# Side-chain replacements in a minibinder against Shewanella ThiS

The surface of ThiS covered by this binder consists mostly of strands and loops, with exposed hydrophobic side chains, a few acidic ones and stretches of accessible backbone. The target is the Shewanella protein, and the binder was a minibinder of 73 residues with three helices and a trailing loop. Every structure and outcome here reflects a computed view of the interface, not a laboratory measurement.

Target sequence: MTQNKPEHTASETLINIMLNDEHISVSSDSNISGLLQQQGIAANSVALVRNGTVLPKSRWKETLCRTGDQFEVFALVAGG

Starting binder: SLRPKIRRLLRLLRARRNESPENARAYDEFRREFAAAKAAGSERRIARVYRRLLKFVLRMLGHYFDFPGDDEQ

A model of the two together, with the target as the first chain:
């Protein structure tokens, strides 16, 4: 009896993006929400800038990462 | 550390400094404030620069995102 969890249920294609000046590899099927989750970034207290433009939170699940994307994440300092 | 984040925010502001005199003045002022805060070694002043600069840049980019604690839906 074998419990198989196929490793390739996710996209086979990896793409390179920049996050806060670091190169990272993500699946070509990664959306922004998945990127933030992969990086352990708490989504409810950050602003996200993609290629010089703010990407509002309402768009994070519908927006896929693309090769060469440059993301910058900024924590919103509430208590300061 | 906030210093790399401030540098990236300044890059975003610099890219749009020609869109208004306000952007140009803000870019120059935030650069000077950041330099002064670094020279003083004051993390409190650096954090203040970060908060003020972030708010300016998000507004400049047409962003309507508020600080945490949004009104009830």
């Amino acid at each position: 009896m074998t419990q198989n969890k196929p490793e390739h249920t996710a996209s086979e294609t990896l793409i390179n993006i920049m996050l806060n000046d670091e190169h990272i590899s993500v699946s070509s099927d990664s959306n922004i929400s998945g990127l933030l989750q992969q990086q352990g970034i708490a989504a409810n207290s950050v602003a996200l800038v993609r290629n010089g433009t703010v990407l509002p939170k309402s768009r994070w699940k519908e927006t896929l990462c693309r090769t060469g994307d440059q993301f910058e994440v900024f924590a919103l300092v509430a208590g300061g | 550390s906030l210093r790399p984040k401030i540098r990236r925010l300044l890059r975003l502001l610099r890219a749009r400094r020609n869109e208004s005199p306000e952007n140009a003045r803000a870019y120059d002022e935030f650069r000077r404030e950041f330099a002064a805060a670094k020279a003083a070694g004051s993390e409190r002043r650096i954090a203040r620069v970060y908060r003020r600069l972030l708010k300016f840049v998000l507004r400049m980019l047409g962003h309507y995102f508020d600080f945490p604690g949004d009104d009830e839906q």

In binder helix 1, Leu9 and Leu12 lay against the target's Phe74, while Arg8 and Arg11 formed salt bridges with its Asp21. Helix 3 contributed hydrophobic contacts and a hydrogen bond, and the trailing loop rested on target Leu76.

Each step altered the reference, meaning the best design so far, and was compared with it. Residues belong to the binder unless marked as the target's.

## Step 1: Arg16 to Met and His63 to Asn

It would seem that replacing Arg16 with Met and His63 with Asn left predicted affinity far lower. Arg16, in helix 1, had grazed target Gly52 and Thr53, and His63, in the loop, had rested on target Val54. The variant could not be placed reliably on the target, and neither replacement could be blamed alone.

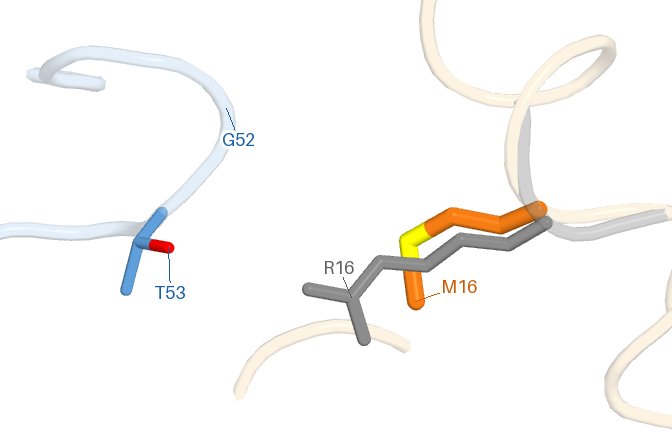
Arg16 to Met laid onto the earlier pose, with the old side chain gray, the new one orange, and target Gly52 and Thr53 blue. Here and below, any dashes link polar atoms that lie close in one sampled model; a bond that most other predictions lack is treated as absent in the text.

## Step 2: Asp66 to Met

Predicted binding with Asp66 to Met held about level. The loop aspartate had only brushed target Leu76, and methionine found no lasting partner, so the added hydrophobic surface apparently went unused. The starting design remained the reference.

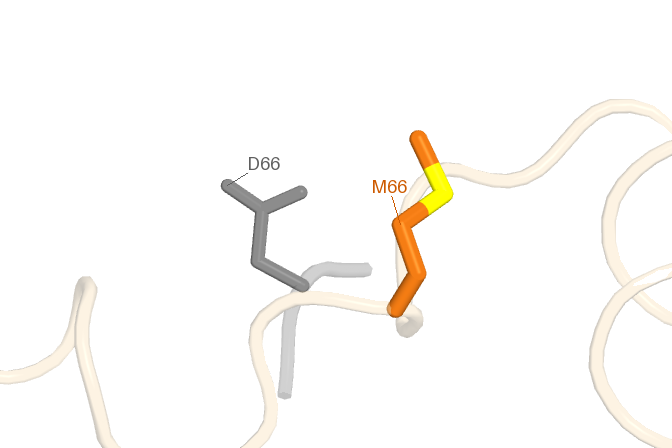
Asp66 to Met, with no target residue near enough to show.

## Step 3: Phe65 to Tyr

The computed effect of Phe65 to Tyr on affinity was beneficial. Phenylalanine in this loop position had touched target Leu76, whereas tyrosine reached target Ala47 as well. Tyrosine keeps the aromatic ring and adds a hydroxyl, but no new hydrogen bond to the target appeared, so broader packing was the likelier explanation. Tyr65 was carried forward.

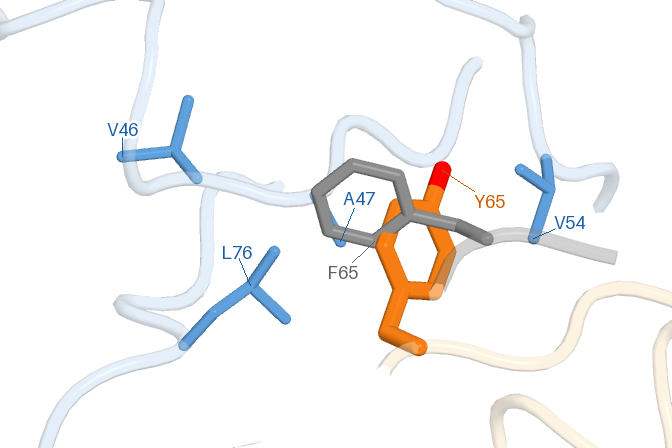
Phe65 to Tyr beside target Val46, Ala47, Val54 and Leu76.

## Step 4: His63 to Asn and Pro68 to Arg

What His63 to Asn and Pro68 to Arg did to modelled binding was weaken it. His63 had leaned on target Val54 and Pro68 had skimmed target Leu76, but neither successor kept a contact. Tyr65 also left target Leu76, although Arg51 gained target Val77. The more polar loop may have settled less well on this hydrophobic patch, though the two effects could not be separated. Both replacements were dropped.

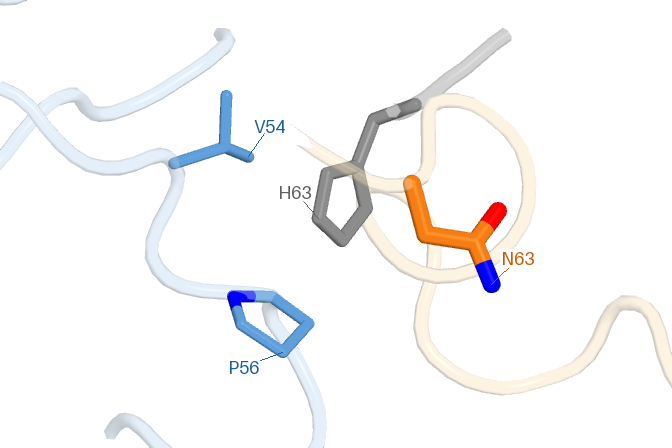
His63 to Asn near target Val54 and Pro56.

## Step 5: Tyr50 to Met

The Tyr50 to Met variant was predicted to be far less able to bind. Tyr50, in helix 3, had made a hydrogen bond to the backbone of target Ala75, and with methionine no dependable complex emerged. Methionine has neither a hydroxyl nor a rigid ring to aim one, which probably cost the binder an anchor.

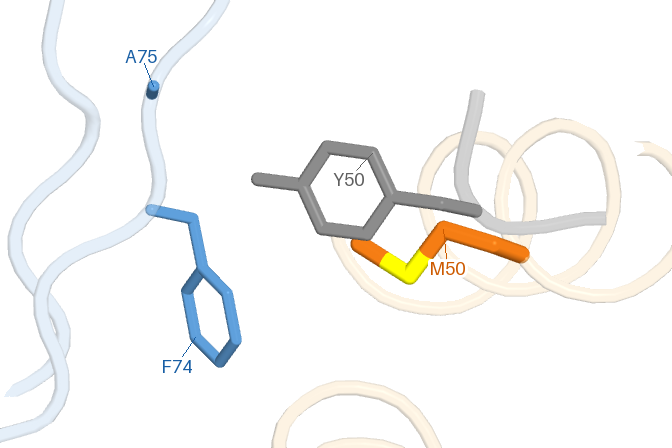
Tyr50 to Met with target Phe74 and Ala75.

## Step 6: Leu54 to His

Computed affinity following Leu54 to His turned out far lower. Leu54, one helical turn beyond Tyr50, had sat against target Phe74, while the variant's position on the target was uncertain. A polar imidazole is costly to bury without hydrogen-bond partners, and its flat shape may also have fitted poorly.

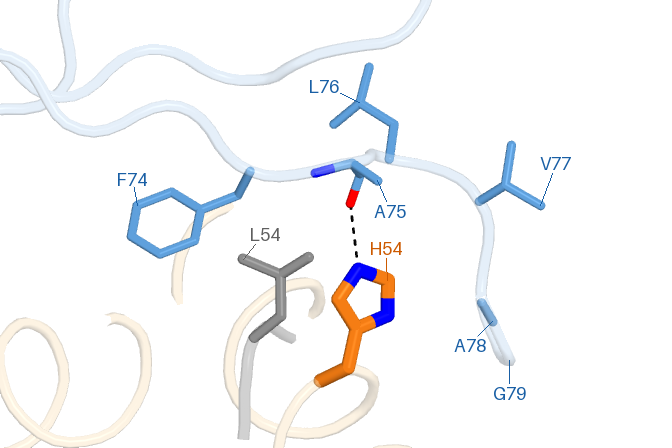
Leu54 to His alongside the target stretch from Phe74 to Gly79.

## Step 7: Arg11 to Asn and Tyr65 to Phe

Arg11 to Asn with Tyr65 to Phe appeared to leave expected affinity lower. Position 11 lost its salt bridge to target Asp21, and position 65 lost target Ala47 and Leu76. Leu12 and Leu61 also slipped off target Val49 and Val54, respectively, although Arg8 paired with target Asp21 and Leu54 reached target Leu76. The decline was consistent with undoing step 3, but Asn11 may have contributed. The reference kept Arg11 and Tyr65.

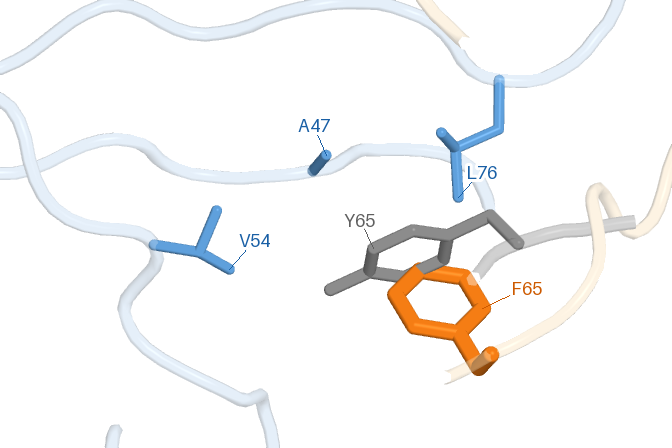
Tyr65 to Phe near target Ala47, Val54 and Leu76.

## Step 8: Leu61 to Pro

Modelled binding with Leu61 to Pro worsened. Leucine, late in helix 3, had covered target Val54, which proline did not. The binder shifted, taking Tyr65 off target Leu76 and bringing Lys5 to target Val73 and Phe74, and Arg8 to target Asp21. Proline lacks the amide hydrogen that helices rely on, so local distortion may have compounded the lost packing.

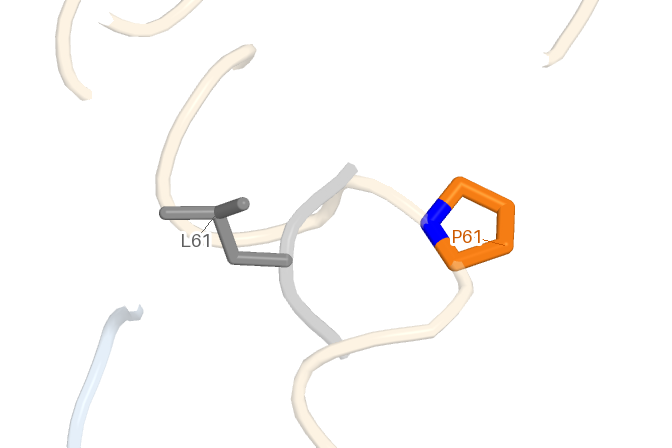
Leu61 to Pro, with the old binder laid onto the new pose and no target residue in range.

## Step 9: Arg11 to His

No real effect on affinity was expected from Arg11 to His. The salt bridge to target Asp21 disappeared, and Arg8 came away from target Asn20. Meanwhile Lys5 formed hydrogen bonds to target Asn20 and the backbone of target Val73, and lay against target Phe74. Either these contacts compensated or the bridge was worth little, as exposed ones often are. The reference was unchanged.

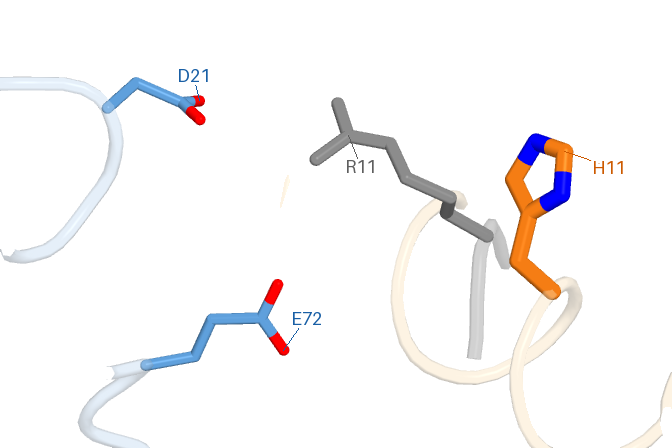
Arg11 to His with target Asp21 and Glu72.

## Step 10: Ala35 to Glu

What Ala35 to Glu did to predicted binding was leave it much as it was. Neither side chain at this helix 2 position engaged the target, which probably explains why the charge was tolerated. Leu54 picked up target Leu76 without evident benefit, and the replacement was not kept.

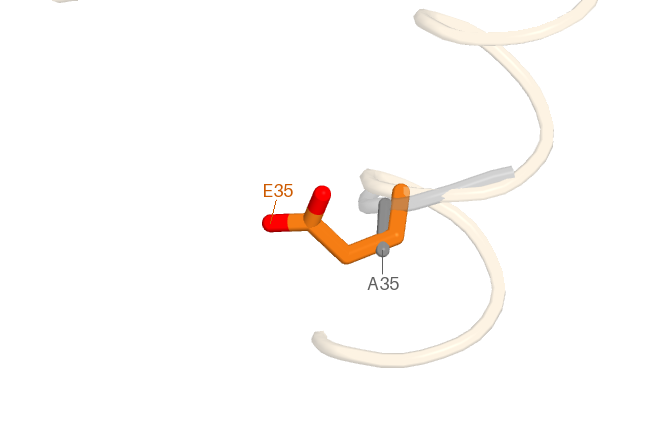
Ala35 to Glu, with no target residue close enough to draw.

## Step 11: Arg8 to Lys and Tyr65 to Ala

The variant combining Arg8 to Lys and Tyr65 to Ala was predicted to be about as able to bind as the reference. Arg8 had lain across target Asn20, Glu72 and Phe74, with a salt bridge to the glutamate. Lysine kept only target Glu72 of these and bridged to target Asp21, which Arg11 released. Ala65 lost the tyrosine's packing on target Ala47 and Leu76.

The binder also moved, and Lys5 engaged target Asn20, Val73 and Phe74. Gains along helix 1 may therefore have offset the missing ring. Neither replacement was retained.

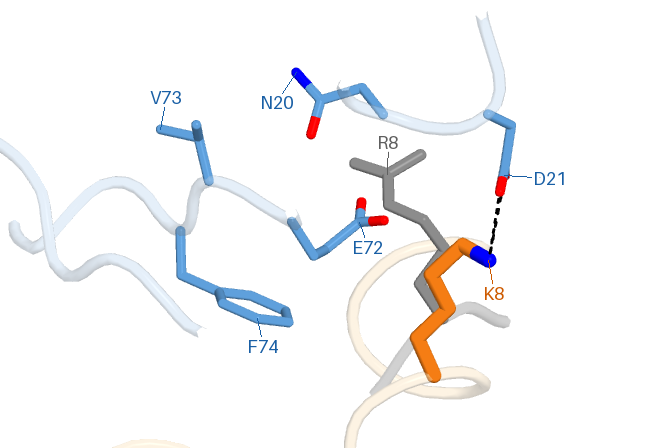
Arg8 to Lys among target Asn20, Asp21, Glu72, Val73 and Phe74.

## Step 12: Leu54 to Phe

Predicted affinity following Leu54 to Phe came out far lower. Leucine had fitted against target Phe74, but phenylalanine gave no trustworthy binding arrangement. Since a hydrophobic ring fared badly just as histidine had, size and shape seemed to matter here beyond polarity alone.

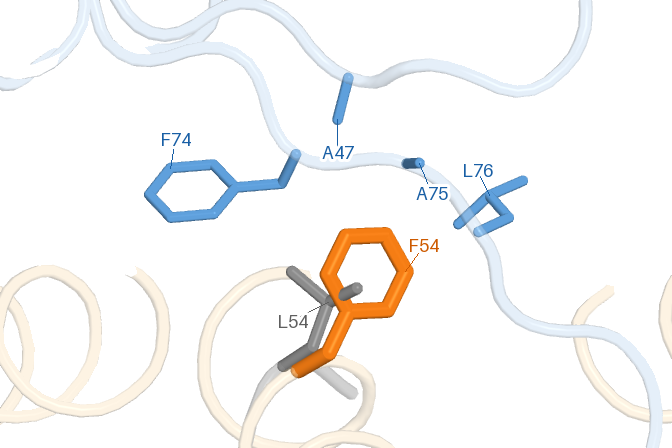
Leu54 to Phe with target Ala47, Phe74, Ala75 and Leu76.

## Step 13: Leu61 to Gln

It would seem that Leu61 to Gln left computed affinity far higher. Glutamine preserved leucine's packing on target Val54 and added hydrogen bonds to the backbone of target Gly52 and Val54. Elsewhere, Lys5 engaged target Val73 and Phe74, Leu12 reached target Gly52, and Arg11 let go of target Asp21.

Glutamine probably suited this site because its methylene groups could cover the valine while its amide satisfied the exposed backbone of the target's loop. Gln61 joined Tyr65 in the reference.

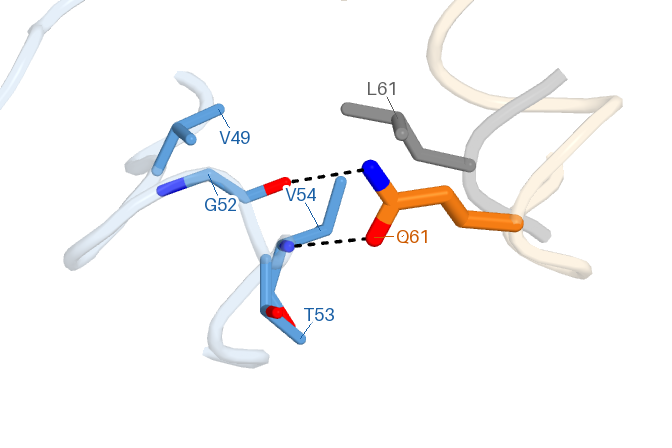
Leu61 to Gln beside target Val49, Gly52, Thr53 and Val54.

## Step 14: Lys5 to Phe and Arg11 to Lys

Predicted binding with Lys5 to Phe and Arg11 to Lys improved. Phe5 gave up the lysine's hydrogen bond to the backbone of target Val73 but stayed against target Phe74. Position 11 had no persistent contact before or after. Packing between aromatic rings was a plausible source of the gain, although neither replacement was tested alone. Both were carried forward.

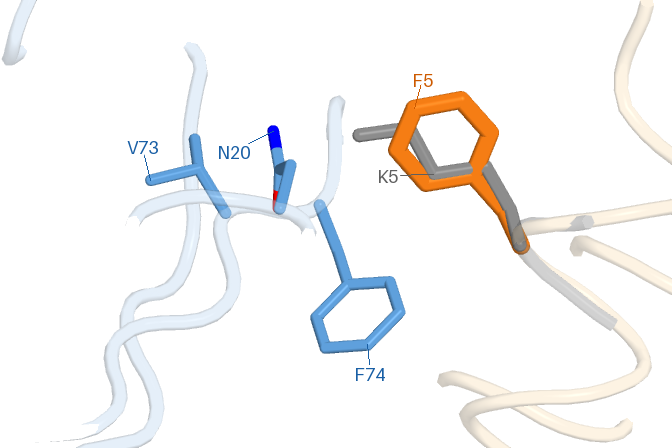
Lys5 to Phe near target Asn20, Val73 and Phe74.

## Step 15: Tyr50 to Val

The modelled effect of Tyr50 to Val on affinity was severely detrimental. Tyrosine had bonded to the backbone of target Ala75 and rested on target Val77, whereas the variant could not be positioned with confidence. Valine has no side-chain hydrogen-bond donor and was probably too short to fill the space.

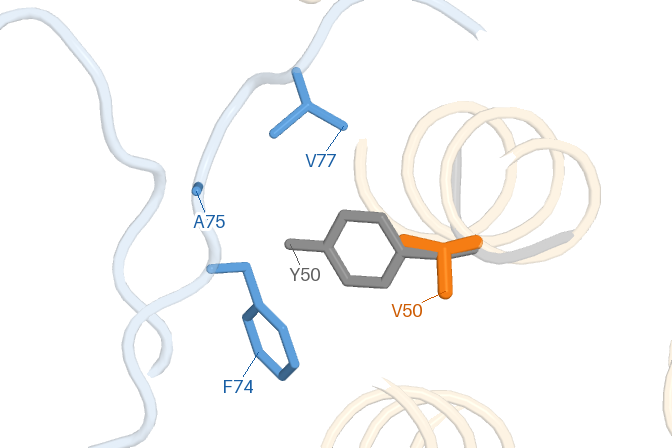
Tyr50 to Val laid onto the earlier pose, with target Phe74, Ala75 and Val77.

## Step 16: Tyr50 to Ile

What Tyr50 to Ile did to predicted binding was weaken it greatly. Again no reliable complex replaced the one in which tyrosine had met target Ala75 and Val77. Together with methionine and valine, isoleucine suggested that hydrophobicity was insufficient here, though none of them separated the ring's role from the hydroxyl's.

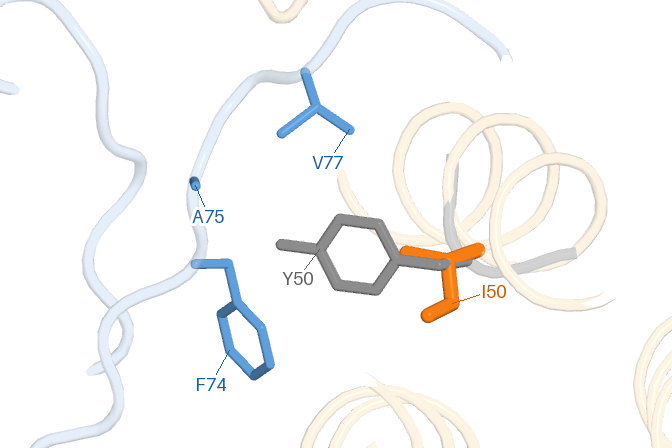
Tyr50 to Ile superimposed on the earlier pose, beside target Phe74, Ala75 and Val77.

## Step 17: Arg44 to Glu

Expected affinity following Arg44 to Glu turned out essentially unchanged. Neither residue at this helix 3 position held on to the target, so the charge reversal apparently had little to disturb. The reference kept Arg44.

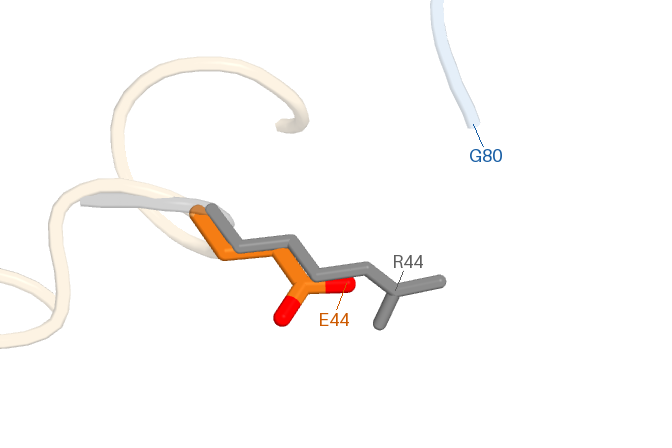
Arg44 to Glu with target Gly80.

## The resulting design and the target's preferences

The best design was that of step 14, carrying Lys5 to Phe, Arg11 to Lys, Leu61 to Gln and Phe65 to Tyr. Its predicted binding was far better than that of the start, and its interface was modelled with confidence.

Final binder: SLRPFIRRLLKLLRARRNESPENARAYDEFRREFAAAKAAGSERRIARVYRRLLKFVLRMQGHYYDFPGDDEQ

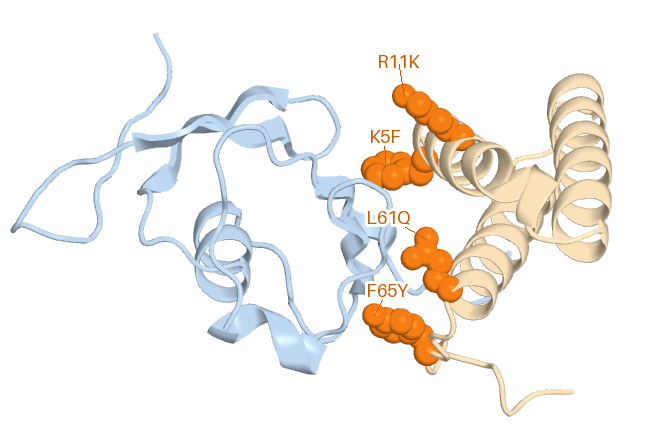
The whole final complex, with the target pale blue, the binder pale orange and side chains that differ from the start as orange spheres.

The predictions favored surrounding target Phe74 with hydrophobic side chains, here Phe5, Leu9, Leu12 and Leu54, with Arg8 bringing a positive charge to the acidic edge nearby. They also favored side chains that both pack and hydrogen-bond to the target's backbone: tyrosine at 50 for target Ala75, and glutamine at 61 for target Gly52 and Val54. In the loop, Tyr65, Phe67 and Pro68 covered target Leu76, and His63 covered target Val54 and Pro56. Tyrosine was preferred to phenylalanine at 65, although alanine was tolerated alongside Lys8 in a shifted pose.

The same predictions argued against aliphatic residues at 50, rings at 54 and proline at 61. Asparagine at 63 was suspect too, though it was never tried alone. The single replacements at 11, 35, 44 and 66 made little difference, marking those positions as the likeliest to tolerate change.